# Side-chain changes in a minibinder against Cryptosporidium sulfhydryl oxidase

A tyrosine on one helix of Cryptosporidium sulfhydryl oxidase lies at the heart of this binding site, where two of the starting minibinder's three helices rest against it. All structures and binding effects here are computed rather than measured, and they may be mistaken.

The target sequence, possibly one domain of the enzyme: MFWFKKRIDEQCKEENCKDNPIDPSNLEFVENRRGKPPNTKEIGRATWLYLHTIANQYPINPTEQDIEEWSKWFNSFTKLYPCKLCRTGISKVIKNFPPRLSNRDDFILWVCEFHNLINKDLGIETKPCNIKKLIEMYP

The 64-residue starting binder: QDSDERFKRAFLYLAQFLGWAARHTDSPEERQAARDSFNFSYQRFRERGLAGPEEYAELFAAFF

Computed backbone of the complex, before any changes:
């Protein structure tokens, strides 16, 4: 089963992004679902696409239980990110900039701002956060 | 439809990583976090109508 065949050249630019046993030359997710994971660049792109997409699924009017469940998930998720430097940077950002879970629009915008903060630390271009565009981009 | 396929691809990449992380850590907390993240993500799939409960066991076994 082929989901992605194109090689992605952009990787984490920092040397300390090599803290996991990911094979950066293998861009195909095809044969061994229990094999080595996709490289950090592929996981990073998949992670951002995933995170932006699920932000659109966050409840418009979340209950206290929704906030607790999504907060717990997000905290767990960020501990598993494959780049060790990224995890350290993520922890610092989240400590000072926790997710805004009061409503769906706030969470969508927060994910975009969070993405920008991480990209800024990596020297990657940031993008303006527009709620209408984000909803359209990640339906 | 294109967004559903993109989301499915992103999830499958994440699931492969989550399963690998769970198998290669000595930390019970990290193993549980990987399973919790998979379960949370799968629930988002179900909410979009992209998968049913019978597919859970097959996907979990494939990655974990």

That tyrosine is target Tyr50. Binder helix 1 runs past it toward the target loops containing Pro37 and Pro82, helix 2 covers target Ile54, Trp70 and Trp73, and helix 3 touches target Arg33. Each variant is made from and compared with the baseline, the best design so far.

## Gln16Ile

Binder Gln16, on helix 1, hydrogen-bonds to the backbone of target Lys36 and rests against Pro38. Changing it to isoleucine is predicted to weaken binding. Ile16 only grazes target Val30 and Pro38, and the binder shifts. A hydrocarbon side chain cannot hydrogen-bond to the loop, which probably accounts for the loss.

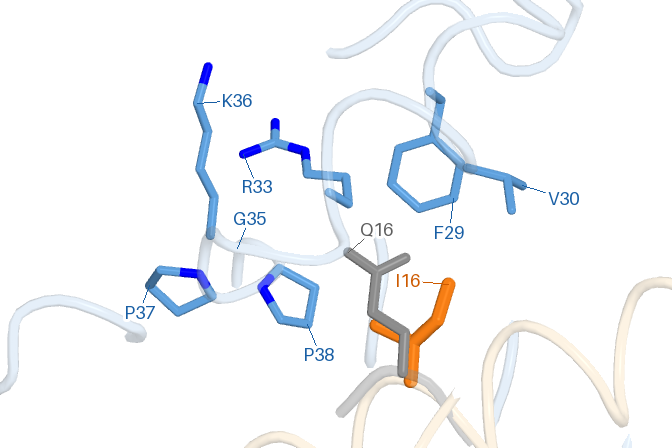
Gln16Ile near target Lys36 and Pro38, with the old side chain gray, the new one orange and target residues blue. These views use one predicted model apiece and draw its polar contacts as dashes; the description keeps to bonds found in a majority of the models.

## Arg44Val

On helix 2, binder Arg44 lies against target Ile54 and Trp70, while its backbone hydrogen-bonds to Gln57. With valine here, predicted binding is about the same. The binder moves, and Val44 touches those same target residues. This suggests that arginine's nonpolar stem matters more than its charge. The baseline keeps arginine.

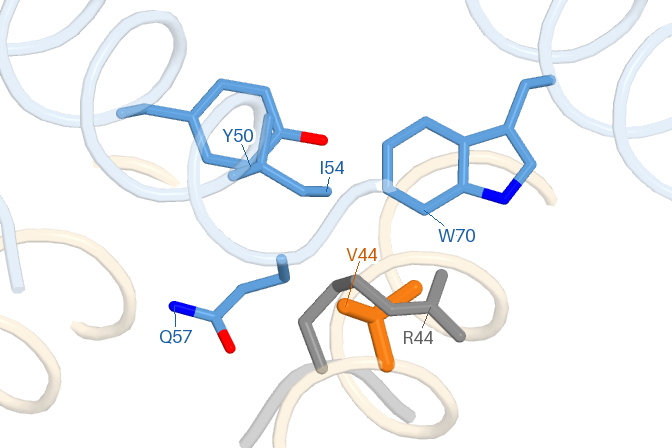
Arg44Val beside target Ile54, Gln57 and Trp70.

## Phe7Lys

Lysine replaces binder Phe7, a helix 1 ring that contacts target Tyr50 and Thr53. The modelled interface holds roughly level. In a shifted pose, Lys7 meets target Leu49 and Thr53, while binder Phe45 reaches target Tyr50. Lysine's long carbon chain may partly stand in for the ring. The change is not kept.

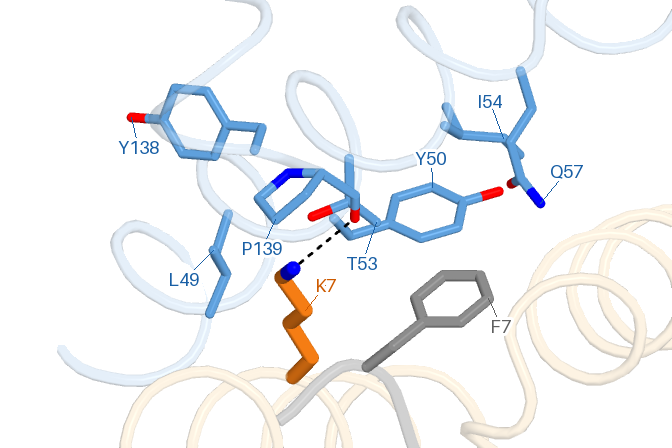
Phe7Lys with target Leu49, Tyr50 and Thr53.

## Arg6Asn

Binder Arg6, on helix 1, only brushes target Leu49 and Met137. Predicted binding is weaker with asparagine. Asn6 contacts target Pro24, and binder Ala10 loses target Ala46. These contacts explain little, although asparagine's poor fit to helical backbones could contribute.

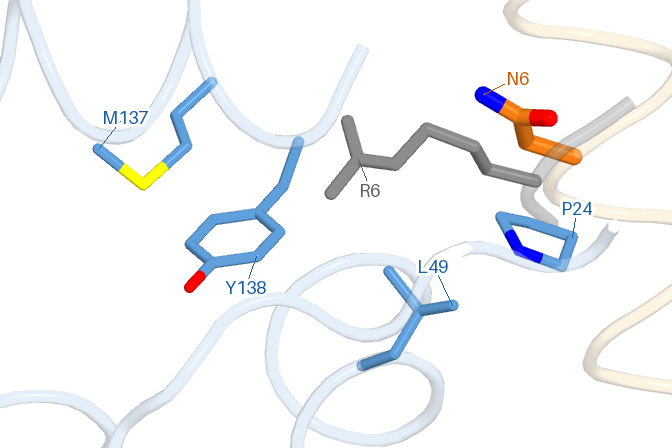
Arg6Asn near target Pro24, Leu49 and Met137.

## Phe17Leu

Binder Phe17 projects from helix 1 into a hydrophobic patch formed by target Ile43, Leu80 and Pro82. When it becomes leucine, the modelled interface deteriorates. Leu17 retains target Ile43 and Pro82 but loses Leu80, and the binder shifts. Leucine seems too small to span the patch as the ring does.

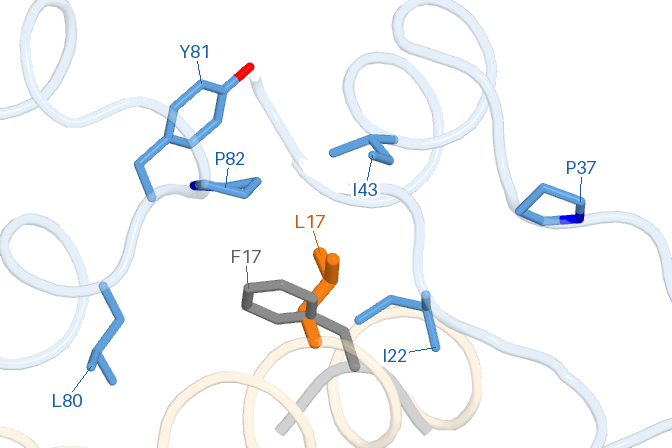
Phe17Leu among target Ile43, Leu80 and Pro82.

## Ala33Tyr

Binder Ala33 touches target Leu80 from helix 2. Enlarging it to tyrosine leaves predicted binding essentially unchanged. Tyr33 keeps that contact and adds target Ser76 and Lys79. Resting a ring on such polar residues may bury little hydrophobic surface, so alanine stays.

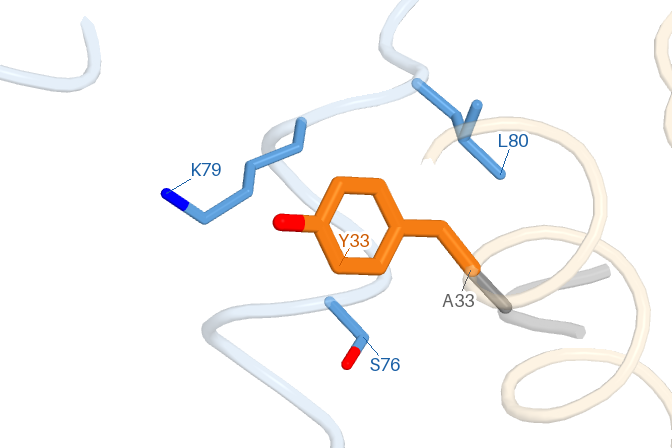
Ala33Tyr alongside target Ser76, Lys79 and Leu80.

## Ala62Leu

Leucine takes the place of binder Ala62, which sits on helix 3 just within reach of target Arg33 and Arg34. The change is predicted to have little effect on binding. Leu62 meets target Leu27 and Glu31, and its backbone hydrogen-bonds to Arg34. These additions may be too peripheral to matter, and the baseline stands.

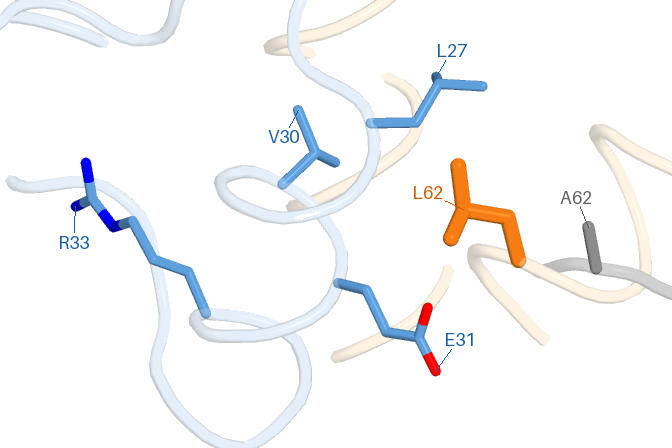
Ala62Leu near target Leu27, Glu31 and Arg33.

## Leu59Phe

Also on helix 3, binder Leu59 makes glancing contact with target Arg33. Phenylalanine gives much the same predicted binding and is not carried forward. The ring finds no lasting target partner, so its extra bulk probably goes unused.

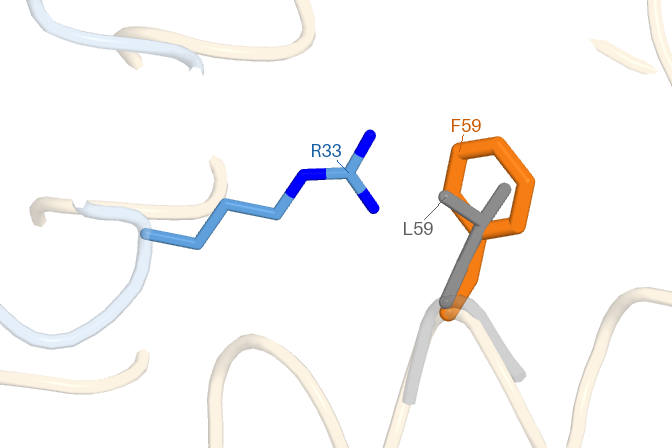
Leu59Phe with target Arg33.

## Arg44Gly

Glycine removes the side chain that binder Arg44 lays against target Ile54 and Trp70. The modelled interface deteriorates. Gly44 makes no persistent target contact, and the binder moves. Since valine is tolerated, the position appears to need some nonpolar bulk, though glycine's flexibility may also loosen helix 2.

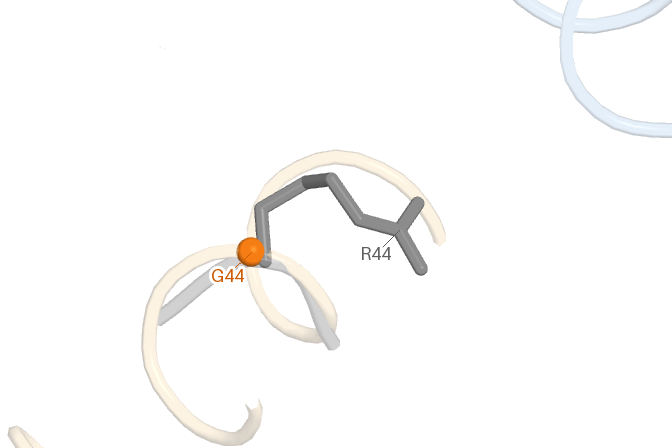
Arg44Gly, with the old binder laid onto the new pose and no target residue close enough to draw.

## Phe7Gln

This variant puts glutamine where binder Phe7 meets target Tyr50 and Thr53. Predicted binding is weaker. Gln7 keeps target Thr53 and hydrogen-bonds to the backbone of Pro139, but the shifted helix 1 loses contacts with target Pro38, Ala46 and Thr47. Glutamine has less nonpolar surface than phenylalanine or the tolerated lysine, and the new bond apparently cannot compensate.

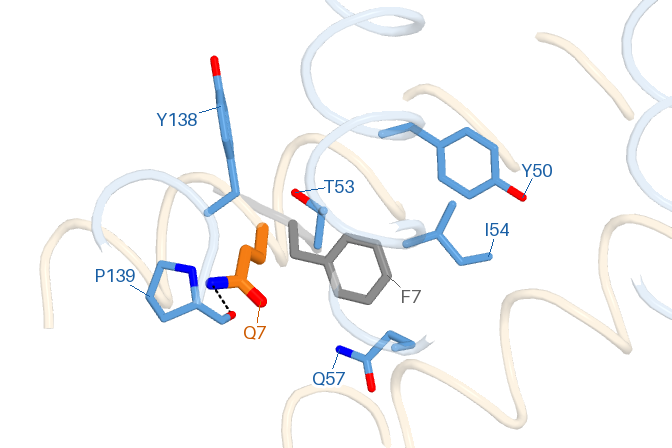
Phe7Gln beside target Tyr50, Thr53 and Pro139.

## Tyr13Phe

Binder Tyr13, midway along helix 1, nestles among target Phe29, Pro38, Glu42 and Ala46. Removing its hydroxyl to make phenylalanine scarcely alters predicted binding. Phe13 keeps the same neighbours, implying that the ring does most of the work. Tyrosine remains in the baseline.

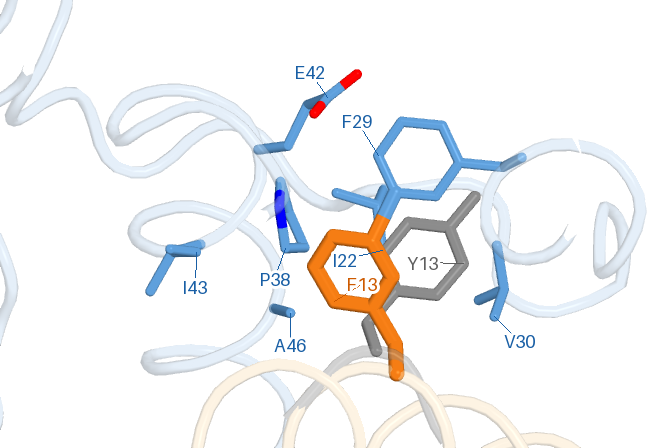
Tyr13Phe among target Phe29, Pro38, Glu42 and Ala46.

## Phe7Tyr

Here a hydroxyl is added to binder Phe7, the ring against target Tyr50 and Thr53. The change is predicted to strengthen binding, and this variant becomes the baseline. Tyr7 preserves those contacts and hydrogen-bonds to target Gln57. Elsewhere, binder Ser37 gains a hydrogen bond to target Trp73, and binder Phe17 reaches target Phe77, although some other contacts lapse. The likely advantage is that tyrosine adds a polar interaction while retaining the nonpolar surface that glutamine gives up.

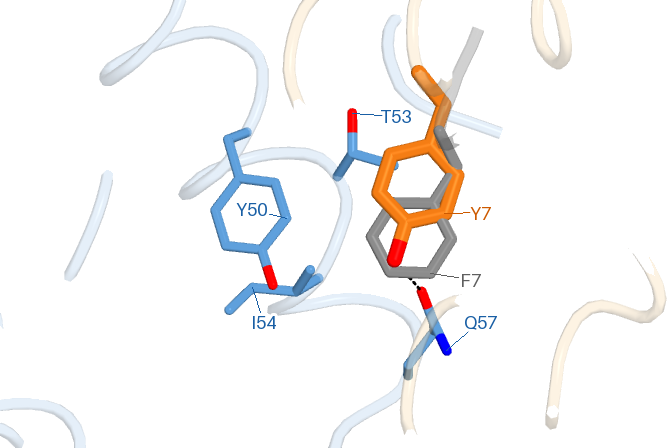
Phe7Tyr with target Tyr50, Thr53 and Gln57.

## Leu12Arg

In the new baseline, binder Leu12 on helix 1 has no consistent target partner. Arginine makes predicted binding weaker. Arg12 reaches target Pro24, but the binder shifts, and its Tyr7 loses both target Tyr50 and the bond to Gln57. The new contact seems to come at the expense of more useful ones.

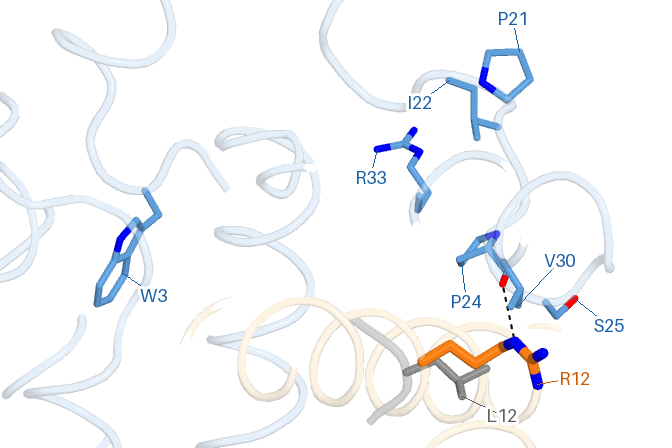
Leu12Arg near target Pro24, Ser25 and Arg33.

## Leu18Val

Binder Leu18, on helix 1, leans on target Leu80. Shortening it to valine is predicted to weaken binding greatly. The binder can no longer be placed reliably, so there are no new contacts to interpret. Valine's shorter reach and lower helix preference are possible causes.

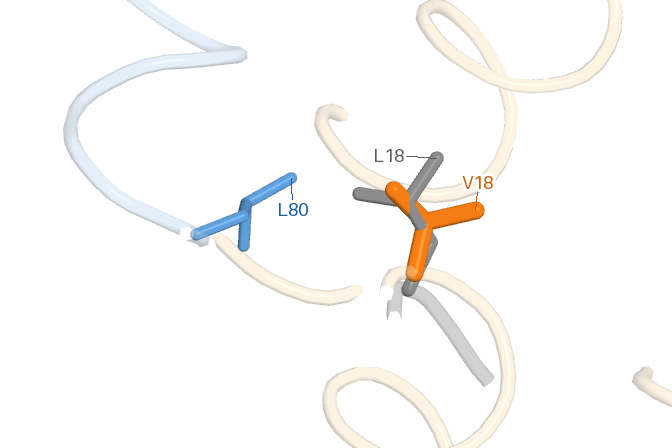
Leu18Val beside target Leu80.

## Phe45Ser

Serine replaces binder Phe45, a helix 2 residue without sustained target contact. The modelled interface deteriorates sharply. Ser45 does not engage the target either, yet the pose changes and binder Tyr7 loses target Tyr50 and its bond to Gln57. The large ring may brace the binder's own helices, supporting the interface indirectly.

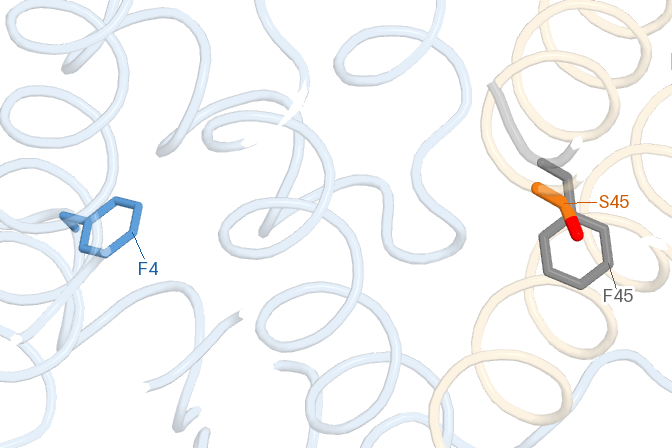
Phe45Ser with target Phe4.

## Phe40Ile

Binder Phe40 extends from helix 2 against target Trp70 and Trp73. With isoleucine, predicted binding is far weaker. No dependable pose emerges, so any explanation is tentative. A flat ring probably fits these tryptophans in a way that a short, branched side chain cannot.

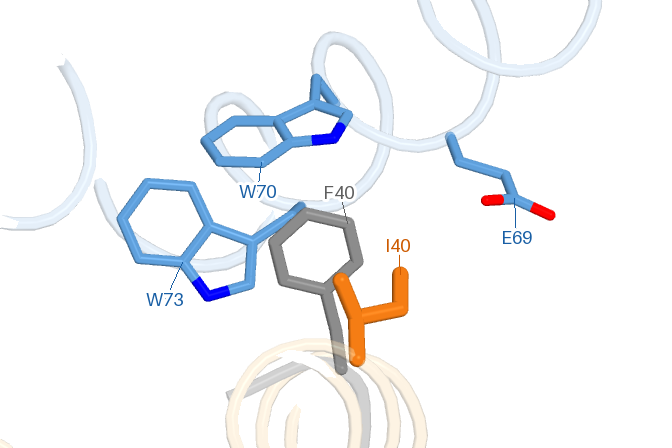
Phe40Ile near target Glu69, Trp70 and Trp73.

## Glu55Met

Binder Glu55, on helix 3, has no regular contact with the target. Exchanging it for methionine is predicted to weaken binding. Met55 also lacks a partner, while binder Ser37 loses its bond to target Trp73 and binder Phe63 leaves target Arg33. Local contacts do not explain these distant effects.

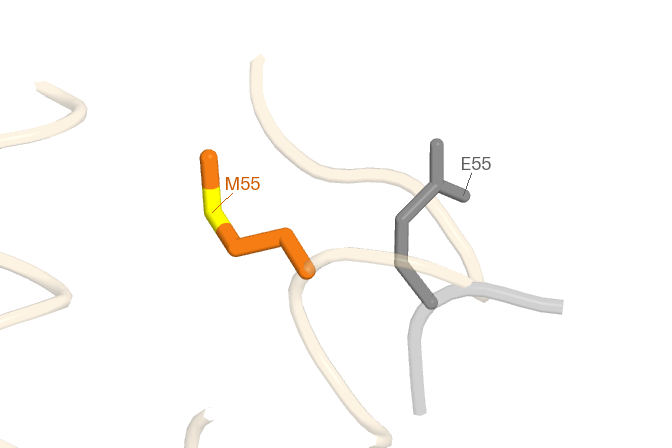
Glu55Met, with the old binder overlaid on the new pose and no target residue near enough to show.

## Leu14Ile

Binder Leu14 sits in the middle of helix 1 against target Ala46, Tyr50 and Phe77. With its isomer isoleucine, the modelled interface improves greatly, and the change joins Tyr7 in the baseline. Ile14 keeps target Tyr50 and Phe77 and trades Ala46 for Thr47.

As the binder resettles, its Phe11 reaches target Tyr50, its Leu12 meets target Asn26, and its Gln16 hydrogen-bonds to the backbone of target Pro37. Binder Arg23 lets go of target Arg34. Branching closer to the backbone plausibly lets the whole helix seat more snugly.

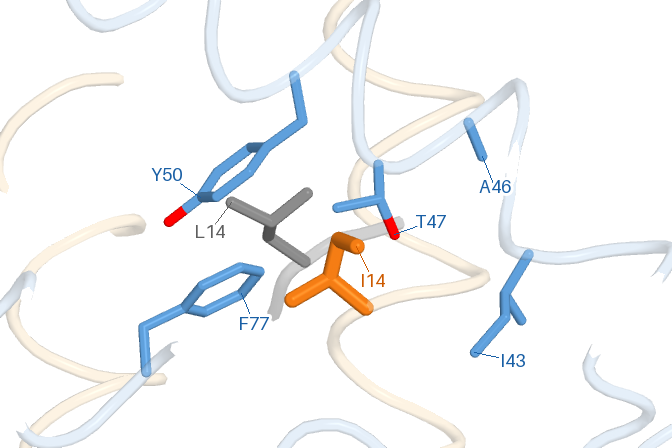
Leu14Ile among target Ala46, Thr47, Tyr50 and Phe77.

## Phe17Tyr

Binder Phe17 is now surrounded by target Pro38, Ile43, Phe77, Leu80, Tyr81 and Pro82. Predicted binding is weaker when it becomes tyrosine. Tyr17 gains target Pro37 but loses Pro38 and Phe77, and in the shifted pose binder Phe11 leaves target Tyr50. The hydroxyl finds no hydrogen-bond partner on the target and is probably costly to fit into this hydrophobic pocket.

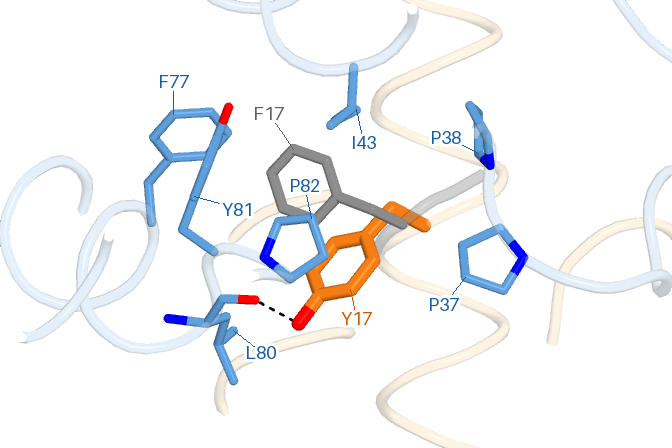
Phe17Tyr with target Pro37, Ile43, Phe77, Leu80 and Pro82.

## The resulting design

The best design overall carries Phe7Tyr and Leu14Ile, and its predicted binding is far stronger than that of the start, with a confidently modelled interface.

Its sequence: QDSDERYKRAFLYIAQFLGWAARHTDSPEERQAARDSFNFSYQRFRERGLAGPEEYAELFAAFF

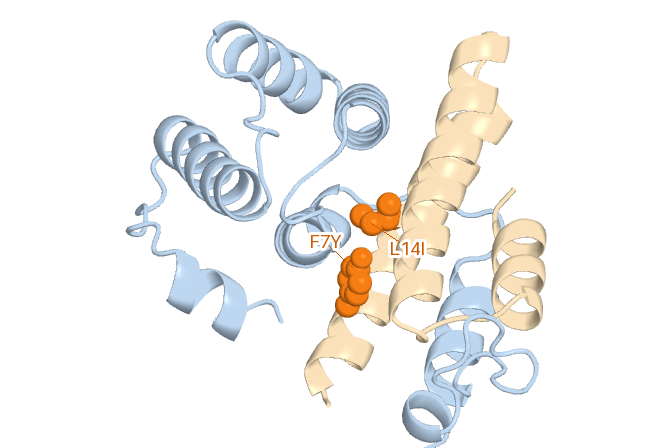
The whole final complex, with the target pale blue, the binder pale orange and side chains that differ from the start as orange spheres.

## What this target wants from a binder

The predictions favor a closely fitted, largely hydrophobic face on binder helix 1. Isoleucine at position 14 suits target Thr47, Tyr50 and Phe77, while phenylalanine at 17 and leucine at 18 cover the region around target Leu80. Binder position 13 accepts either tyrosine or phenylalanine. Polar groups are favored where they find a partner while preserving packing, as with binder Tyr7 at target Gln57 and binder Gln16 at the backbone of target Lys36 and Pro37.

On helix 2, the models favor phenylalanine at 40 against the target tryptophans, some nonpolar bulk at 44, and phenylalanine at 45, perhaps as internal support. Larger side chains at binder positions 33, 59 and 62 bring no predicted gain.

The predictions argue most strongly against valine at binder position 18, isoleucine at 40 and serine at 45. They also disfavor asparagine at 6, glutamine at 7, arginine at 12, isoleucine at 16, leucine or tyrosine at 17, glycine at 44 and methionine at 55.